The binder covers a largely helical face of a type II toxin-antitoxin system toxin of the PemK/MazF family, from Micromonosporaceae. Methionine, leucine and alanine side chains form the middle of this surface, and charged residues line its edges. The binder is an 87-residue minibinder that meets it with its third and fourth helices. All structures and outcomes here are computed rather than measured, so the binding effects, however believable, remain predictions.

Target sequence: MRRGTVVGHALRDRRFVVVSCQAITDTGTVVVAEIADAVPSGARGMLAVPLTDADPVPGAVLSWRINYMAADRLGGQLGELSAETVERLDMALRATLDL

Starting binder sequence: SELEKLIKEFKKLAKEYEKALKKDPKKAEKLLKKMVKIAKKILKVAKSKKSRFIIKKFLEAAQEAGKSSSHAQVALSFARLIIKLLQ

In silico complex, binder last:
């Protein structure tokens, strides 16, 4: 499990992408951003990152829905975001966090 | 260089835009139009995928900025990122 890995939730129909560096992820708690089924309406939808056919799941990464989660709260690994999607997510996270 | 000149002007306008957003919506709209003109010029010379992506996001957000203060703030967020990436 590393930055850009797409995971499910152990108990719910939710999907996330790992955004933490390996040093944090290896502690057994990860920082994730939620993946929604579609780009939400409204201003914040412009900060979402639409997924493409190169990505393991459809939908969009919500760069503002950031959480930390214990790794045992996560379901199975569903694949890795493409390099281009990770780059766009990096920029969306920077815009969201004003970095 | 011409790019440095464009970024400097864009940065100046972005600071004025941020100040105007809550106090003078008409001034903010005028400033945003000037920023869009400069951003289009920057896009013509921008070469990296990162730079082009951010500038296009700014232009998209600027087109929606009149819908609400939240839309205008998204435009400002991408404007700040253009400045940080290219200065």
């Amino acid at each position: 499990m590393r930055r850009g890995t797409v995971v499910g939730h152990a108990l719910r129909d939710r999907r996330f992408v790992v955004v933490s560096c390996q040093a944090i992820t290896d502690t057994g708690t990860v920082v994730v951003a939620e993946i929604a089924d579609a780009v939400p309406s409204g201003a914040r939808g412009m900060l979402a990152v639409p997924l493409t056919d190169a990505d393991p799941v459809p939908g969009a990464v919500l760069s503002w829905r950031i959480n930390y989660m214990a790794a045992d709260r996560l379901g199975g690994q569903l694949g890795e975001l493409s390099a281009e999607t990770v780059e766009r997510l990096d920029m969306a996270l920077r815009a969201t966090l004003d970095l | 260089s011409e790019l440095e000149k464009l970024i400097k002007e864009f940065k100046k306008l972005a600071k004025e835009y941020e100040k105007a957003l809550k106090k003078d919506p008409k001034k903010a709209e005028k400033l945003l139009k000037k920023m869009v003109k400069i951003a289009k010029k920057i896009l013509k010379v921008a070469k990296s995928k990162k730079s082009r992506f951010i500038i296009k996001k700014f232009l998209e957000a600027a087109q929606e900025a009149g819908k609400s203060s939240s839309h205008a703030q998204v435009a400002l967020s991408f404007a700040r990122l253009i400045i940080k990436l290219l200065q």

In the starting model, binder helix 3 lies across target Glu87, Arg88 and Met91 and reaches Met46. Helix 4 runs from target Gly42 and Ala43, over Leu47 and Ala95, to Asp98 and Leu99. Each step makes substitutions in the best binder so far, the incumbent, and is compared with it.

## Step 1: position 71

His71→Tyr, in helix 4, comes out ahead in the prediction. The histidine rests against target Gly42 and Ala43. Tyrosine keeps those contacts and extends to target Met46, against which binder Lys57 now also settles. The larger ring probably covers more of this nonpolar patch, and aromatic rings are good partners for methionine. The variant becomes the incumbent.

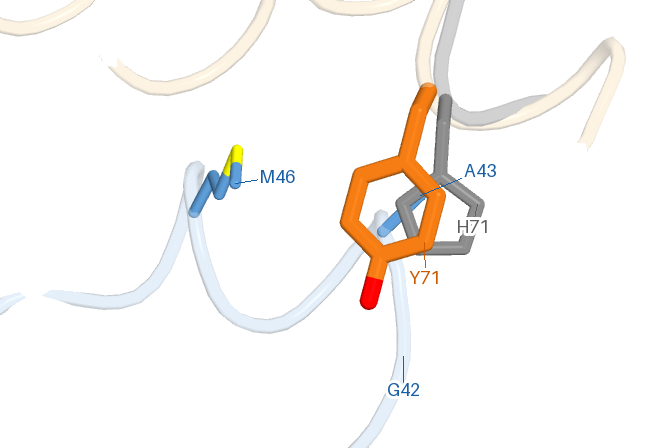
His71→Tyr beside target Gly42, Ala43 and Met46, with the old side chain in gray, the new one in orange and the target's residues in blue. Dashes in these pictures mark polar contacts in a single prediction; the text counts only contacts that most of the models share.

## Step 2: positions 49, 70, 78 and 85

Lys49→Pro, Ser70→Glu, Phe78→Tyr and Leu85→Val together also come out ahead in the prediction. The clearest change is at 78 in helix 4, where tyrosine keeps phenylalanine's seat on target Leu47 and Ala95 and adds a hydrogen bond to the Met46 backbone. Binder Lys57 gives up its own bond to that backbone.

The other new residues are peripheral. Pro49 grazes target Glu87, Glu70 brushes Ala43 as the serine did, and Val85 lightly meets Met91 as well as Arg94. The tyrosine hydroxyl is a plausible source of the gain, but its share cannot be separated from theirs. All four are carried forward.

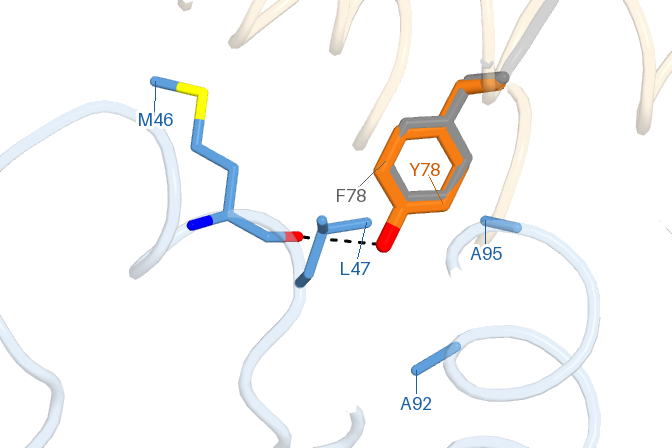
Phe78→Tyr among target Met46, Leu47, Ala92 and Ala95.

## Step 3: positions 53 and 81

With Phe53→His and Leu81→Arg, the design falls far behind in the prediction. His53, in helix 3, retains the contacts with target Arg88 and Met91 and adds a hydrogen bond to Arg88. In helix 4, Leu81 lies against target Met91, Arg94 and Ala95. Arginine leaves Met91 and bonds to the Leu99 backbone, but brings its positive charge close to Arg94. Binder Lys84 also loses its salt bridge to target Asp98. The new hydrogen bonds apparently cannot pay for charge repulsion and a less hydrophobic interface.

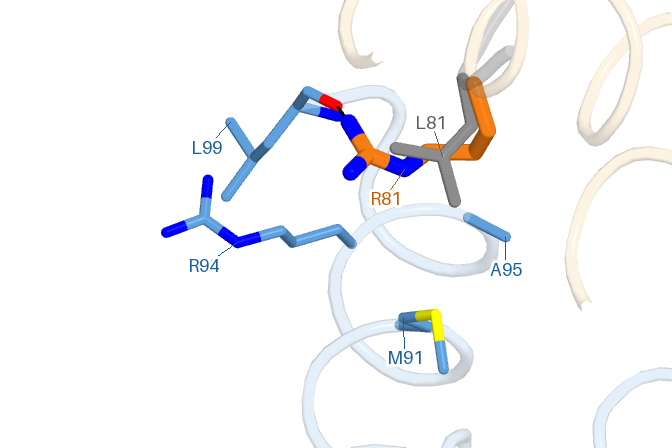
Leu81→Arg with target Met91, Arg94, Ala95 and Leu99.

## Step 4: positions 1, 61, 78 and 81

Ser1→Asp, Ala61→Val, Tyr78→Leu and Leu81→Glu leave the design far behind in the prediction, with no reliable placement on the target. The incumbent's contacts offer the only clues: Ser1 makes no lasting contact and Ala61 just skims target Met46, whereas Tyr78 and Leu81 flank target Ala95. Removing the ring and its hydroxyl while putting a carboxylate beside nonpolar residues could well undo the center of the interface.

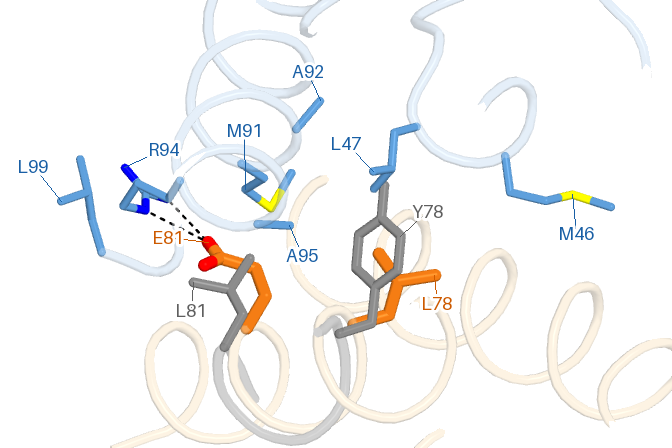
Leu81→Glu and Tyr78→Leu, shown with target Met46, Leu47, Met91, Arg94 and Ala95.

## Step 5: position 70

On its own, Glu70→His comes out behind in the prediction. Both side chains sit at the rim in helix 4, in only glancing contact with target Ala43. The contacts do not explain the difference, and Glu70 stays.

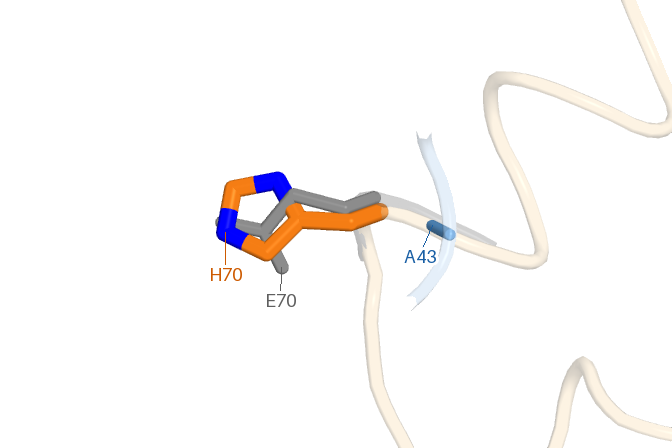
Glu70→His next to target Ala43.

## Step 6: positions 64, 77, 80 and 81

The prediction puts Glu64→Trp, Ser77→Val, Arg80→Tyr and Leu81→Val behind the incumbent. Val77 sits more firmly on target Ala95 than serine does, but the other positions give something up. Trp64 fails to keep the glutamate's contact with target Met46, Tyr80 offers nothing in place of the salt bridge to Asp98, and Val81 holds Arg94 and Ala95 without reaching Met91. The two large rings find no steady partner, which may account for the deficit, though no substitution is isolated.

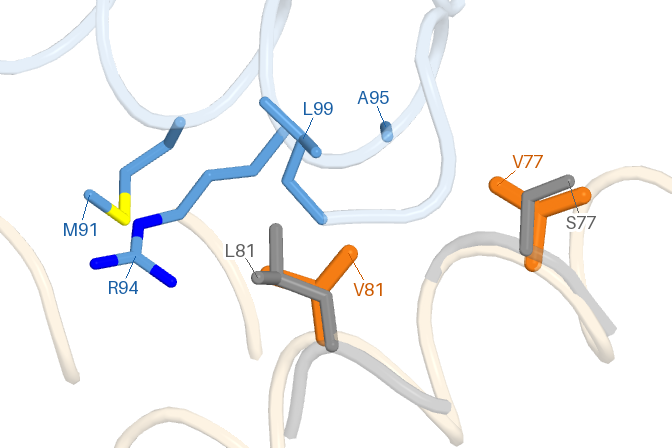
Leu81→Val and Ser77→Val with target Met91, Arg94, Ala95 and Leu99.

## Step 7: positions 54, 60, 78 and 80

The combination of Ile54→Phe, Glu60→Arg, Tyr78→Lys and Arg80→Glu comes out far behind in the prediction, and its position on the target is uncertain. Lysine at 78 would put a charge where the ring covers target Leu47 and Ala95. Glutamate at 80 would face target Asp98 with the same charge, turning attraction into repulsion. Either could be costly, as could extra bulk at 54 against target Met91. Position 60 has little contact to lose.

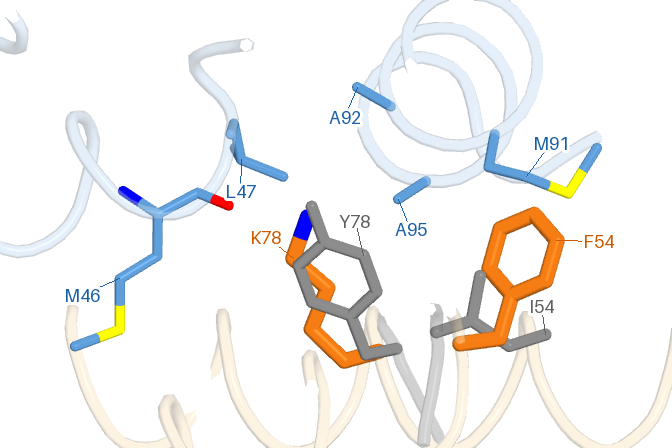
Tyr78→Lys and Ile54→Phe, with the variant laid onto the incumbent's pose near target Met46, Leu47, Met91 and Ala95.

## Step 8: positions 49, 54, 78 and 80

Pro49→Gln, Ile54→Tyr, Tyr78→Phe and Arg80→Asn finish far behind in the prediction. Helix 3 gains hydrogen bonds, from Gln49 to target Glu87 and from Tyr54 to the Met91 backbone. Helix 4 loses the bond from 78 to the target's Met46 backbone, the salt bridge from 80 to Asp98, and Leu81's contact with Met91. Binder Lys50 also moves off target Glu87 toward the like-charged Arg94. These shifts suggest that the larger residue at 54 disturbs its neighbors just as helix 4 loses its polar anchors.

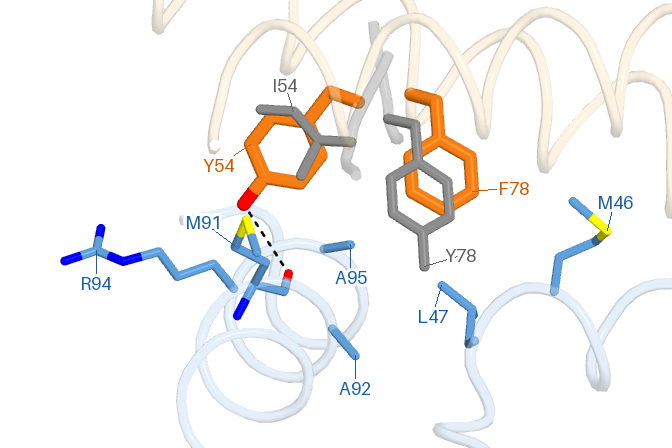
Tyr78→Phe and Ile54→Tyr with target Met46, Leu47, Met91 and Ala95.

## Step 9: position 57

Lys57→Glu, alone in helix 3, comes out behind in the prediction. Lysine lies against target Met46, while the shorter glutamate hardly reaches it. Lysine can also donate a hydrogen bond to that residue's backbone carbonyl, as it does in the starting model, and a carboxylate cannot. Both reach and charge may therefore matter.

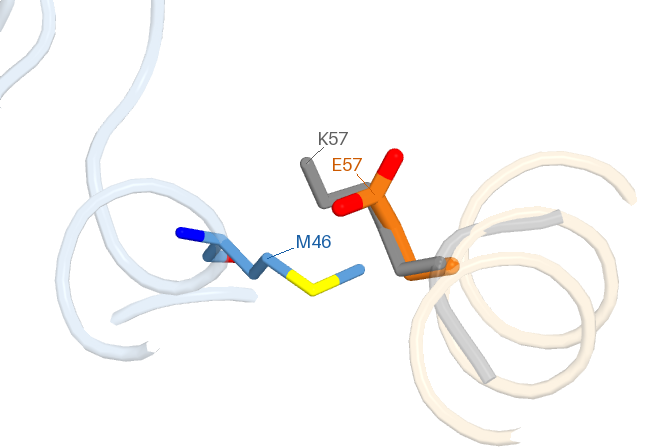
Lys57→Glu beside target Met46.

## Step 10: positions 53, 70, 77 and 81

After Phe53→Tyr, Glu70→Ile, Ser77→Asp and Leu81→Met, the design is far behind in the prediction and has no dependable docked arrangement. The changes at 53 and 81 are chemically mild, and 70 is at the rim. Asp77 is a reasonable suspect, since it would bring a negative charge up to target Ala95, not far from Asp98. Without trustworthy contacts, this remains a guess.

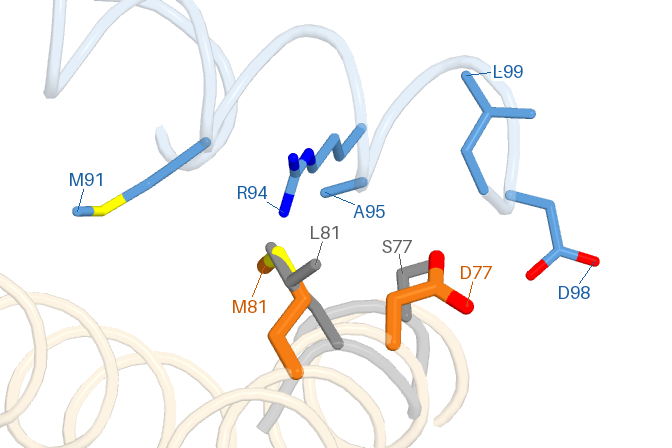
Leu81→Met and Ser77→Asp, shown with target Met91, Arg94, Ala95, Asp98 and Leu99.

## Step 11: positions 50, 54, 60 and 70

Lys50→Glu, Ile54→Leu, Glu60→Leu and Glu70→Gln put the design far behind in the prediction. Leu54 still meets target Met91, Leu60 still only skims Met46, and Gln70 leans a little more on Ala43. The conspicuous change is at 50, where a negative charge replaces a positive one beside target Glu87. That repulsion is a likely contributor, and binder Lys84 loses its salt bridge to target Asp98 as well.

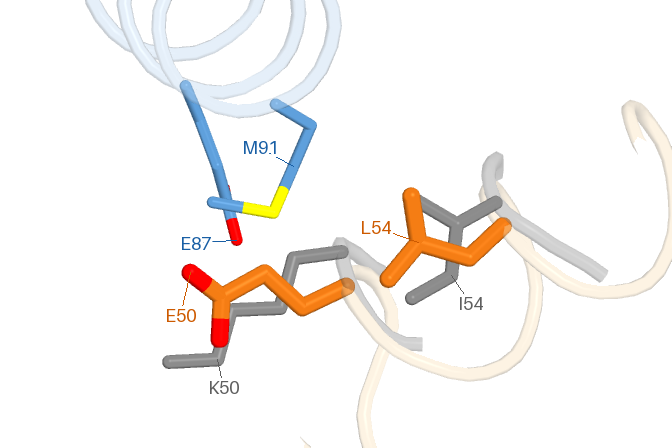
Lys50→Glu and Ile54→Leu facing target Glu87 and Met91.

## Step 12: positions 53, 60, 74 and 85

Phe53→Tyr, Glu60→Tyr, Val74→Thr and Val85→Leu come out behind in the prediction. The contacts at 53 and 85 are unchanged, and Tyr60 gains a hold on target Met46. Val74, however, nestles among target Ala43, Met46 and Leu47, and threonine keeps only Met46. The two side chains are similar in shape, so the loss may reflect the cost of trading a methyl for a hydroxyl in a nonpolar spot.

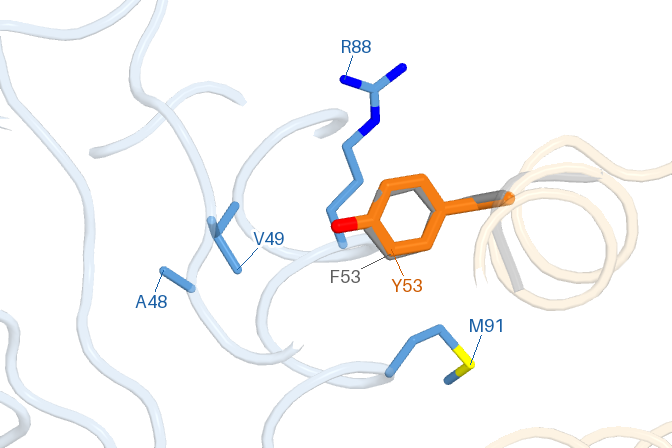
Phe53→Tyr with target Ala48, Val49, Arg88 and Met91.

## Step 13: positions 78 and 81

The pair Tyr78→Trp and Leu81→Lys lands far behind in the prediction. Tryptophan preserves the hydrogen bond to the target's Met46 backbone and the contacts with Leu47 and Ala95, and spreads to Met91 and Ala92. Lys81 leaves target Ala95, bonds to the Leu99 backbone and sets its charge near Arg94. The resemblance to step 3 points toward positive charge at 81 as the problem, although the tryptophan may also crowd the site.

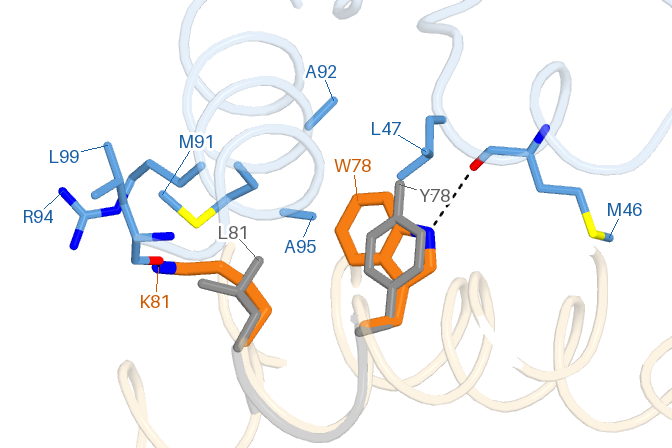
Tyr78→Trp and Leu81→Lys among target Met46, Leu47, Met91, Ala92, Arg94 and Ala95.

## Step 14: position 50

Lys50→Ala comes out about level in the prediction, so the incumbent stands. Alanine touches target Glu87 and Met91 just as lysine does. This suggests that the useful contact is made close to the binder's backbone and that the long, charged side chain adds little.

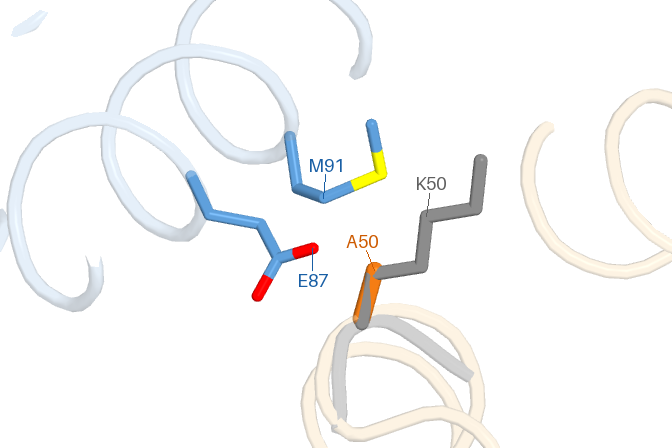
Lys50→Ala facing target Glu87 and Met91.

## Step 15: positions 50, 70, 71 and 74

The design with Lys50→Leu, Glu70→Trp, Tyr71→Val and Val74→Phe trails far behind in the prediction. Leu50 adds contact with target Arg88 and Trp70 rests on Ala43. But Val71 lets go of target Gly42 and Ala43, and Phe74 also loses Ala43. Farther along helix 4, Tyr78 parts from target Leu47 and Lys84 loses its bond to the Asp98 backbone. Exchanging the large and small residues at 71 and 74 may unseat the helix, a cost that new bonds from Lys57 to the target backbone do not appear to offset.

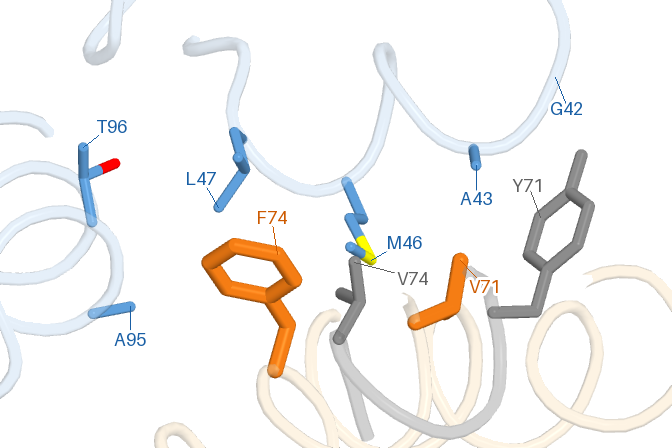
Val74→Phe and Tyr71→Val with target Gly42, Ala43, Met46, Leu47 and Ala95.

## Step 16: positions 50 and 81

Lys50→Gly and Leu81→Val come out ahead in the prediction, and both are kept. Gly50 forms a hydrogen bond from its backbone to target Glu87. Binder Pro49 now presses against target Glu84 and Glu87, and Phe53 shifts from Met91 to Ala92. Val81 keeps target Arg94 and Ala95 but gives up Met91. The design gains despite also losing Lys57's contact with target Met46 and Lys84's salt bridge to Asp98.

Smaller side chains may let the start of helix 3 settle closer to the target. Neither substitution is tested alone, and Val81 also appears in step 6, which comes out behind, so the credit belongs to the pair.

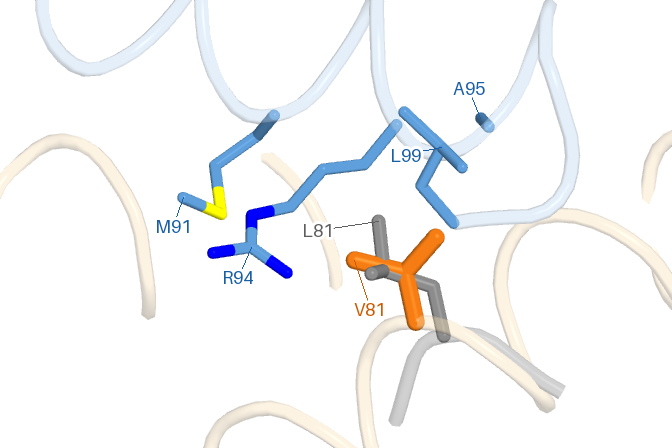
Leu81→Val with target Met91, Arg94, Ala95 and Leu99.

## The resulting design

The best design overall is that of step 16. It carries Lys49→Pro, Lys50→Gly, Ser70→Glu, His71→Tyr, Phe78→Tyr, Leu81→Val and Leu85→Val. It comes out far ahead of the start in the prediction, and its interface is modelled with confidence.

Final binder sequence: SELEKLIKEFKKLAKEYEKALKKDPKKAEKLLKKMVKIAKKILKVAKSPGSRFIIKKFLEAAQEAGKSSEYAQVALSYARVIIKVLQ

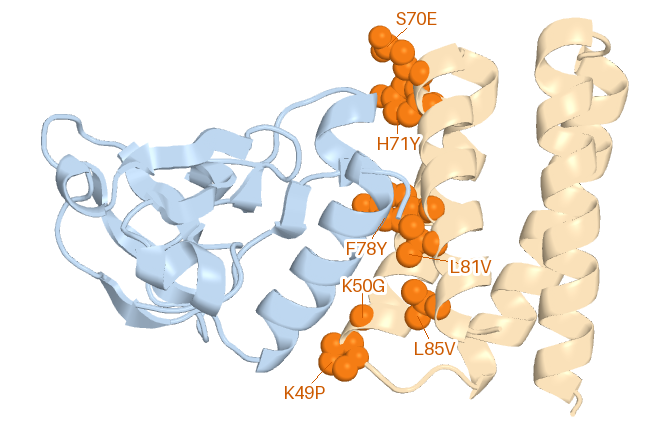
The whole final complex, with the target in pale blue, the binder in pale orange and the side chains that differ from the start as orange spheres.

## What this target wants

The predictions favor a close nonpolar fit along binder helix 4. Tyrosine suits position 71, over target Gly42, Ala43 and Met46, and is the only gain shown by a lone substitution. Valine at 74 fits beside it. Tyrosine at 78 covers target Leu47 and Ala95 while bonding to the Met46 backbone, and compact hydrophobic residues at 81 and 85 meet the target helix around Arg94. Beyond them, Arg80 pairs with the side chain of target Asp98 and Lys84 bonds to its backbone.

On helix 3, the favored arrangement has Pro49 and Gly50 close to target Glu87, Phe53 against Arg88 and Ala92, Ile54 on Met91, and Glu64 against Met46. Single substitutions also favor lysine over glutamate at 57 and glutamate over histidine at 70.

The predictions disfavor charged residues at 78 or 81, acidic residues at 50 or 77, loss of the arginine at 80, aromatic bulk at 54, and a polar or bulky residue at 74. These warnings come from combined substitutions and so are less certain. Several variants gain hydrogen bonds and still come out far behind, which suggests that such bonds help here only when the nonpolar fit holds and like charges stay apart.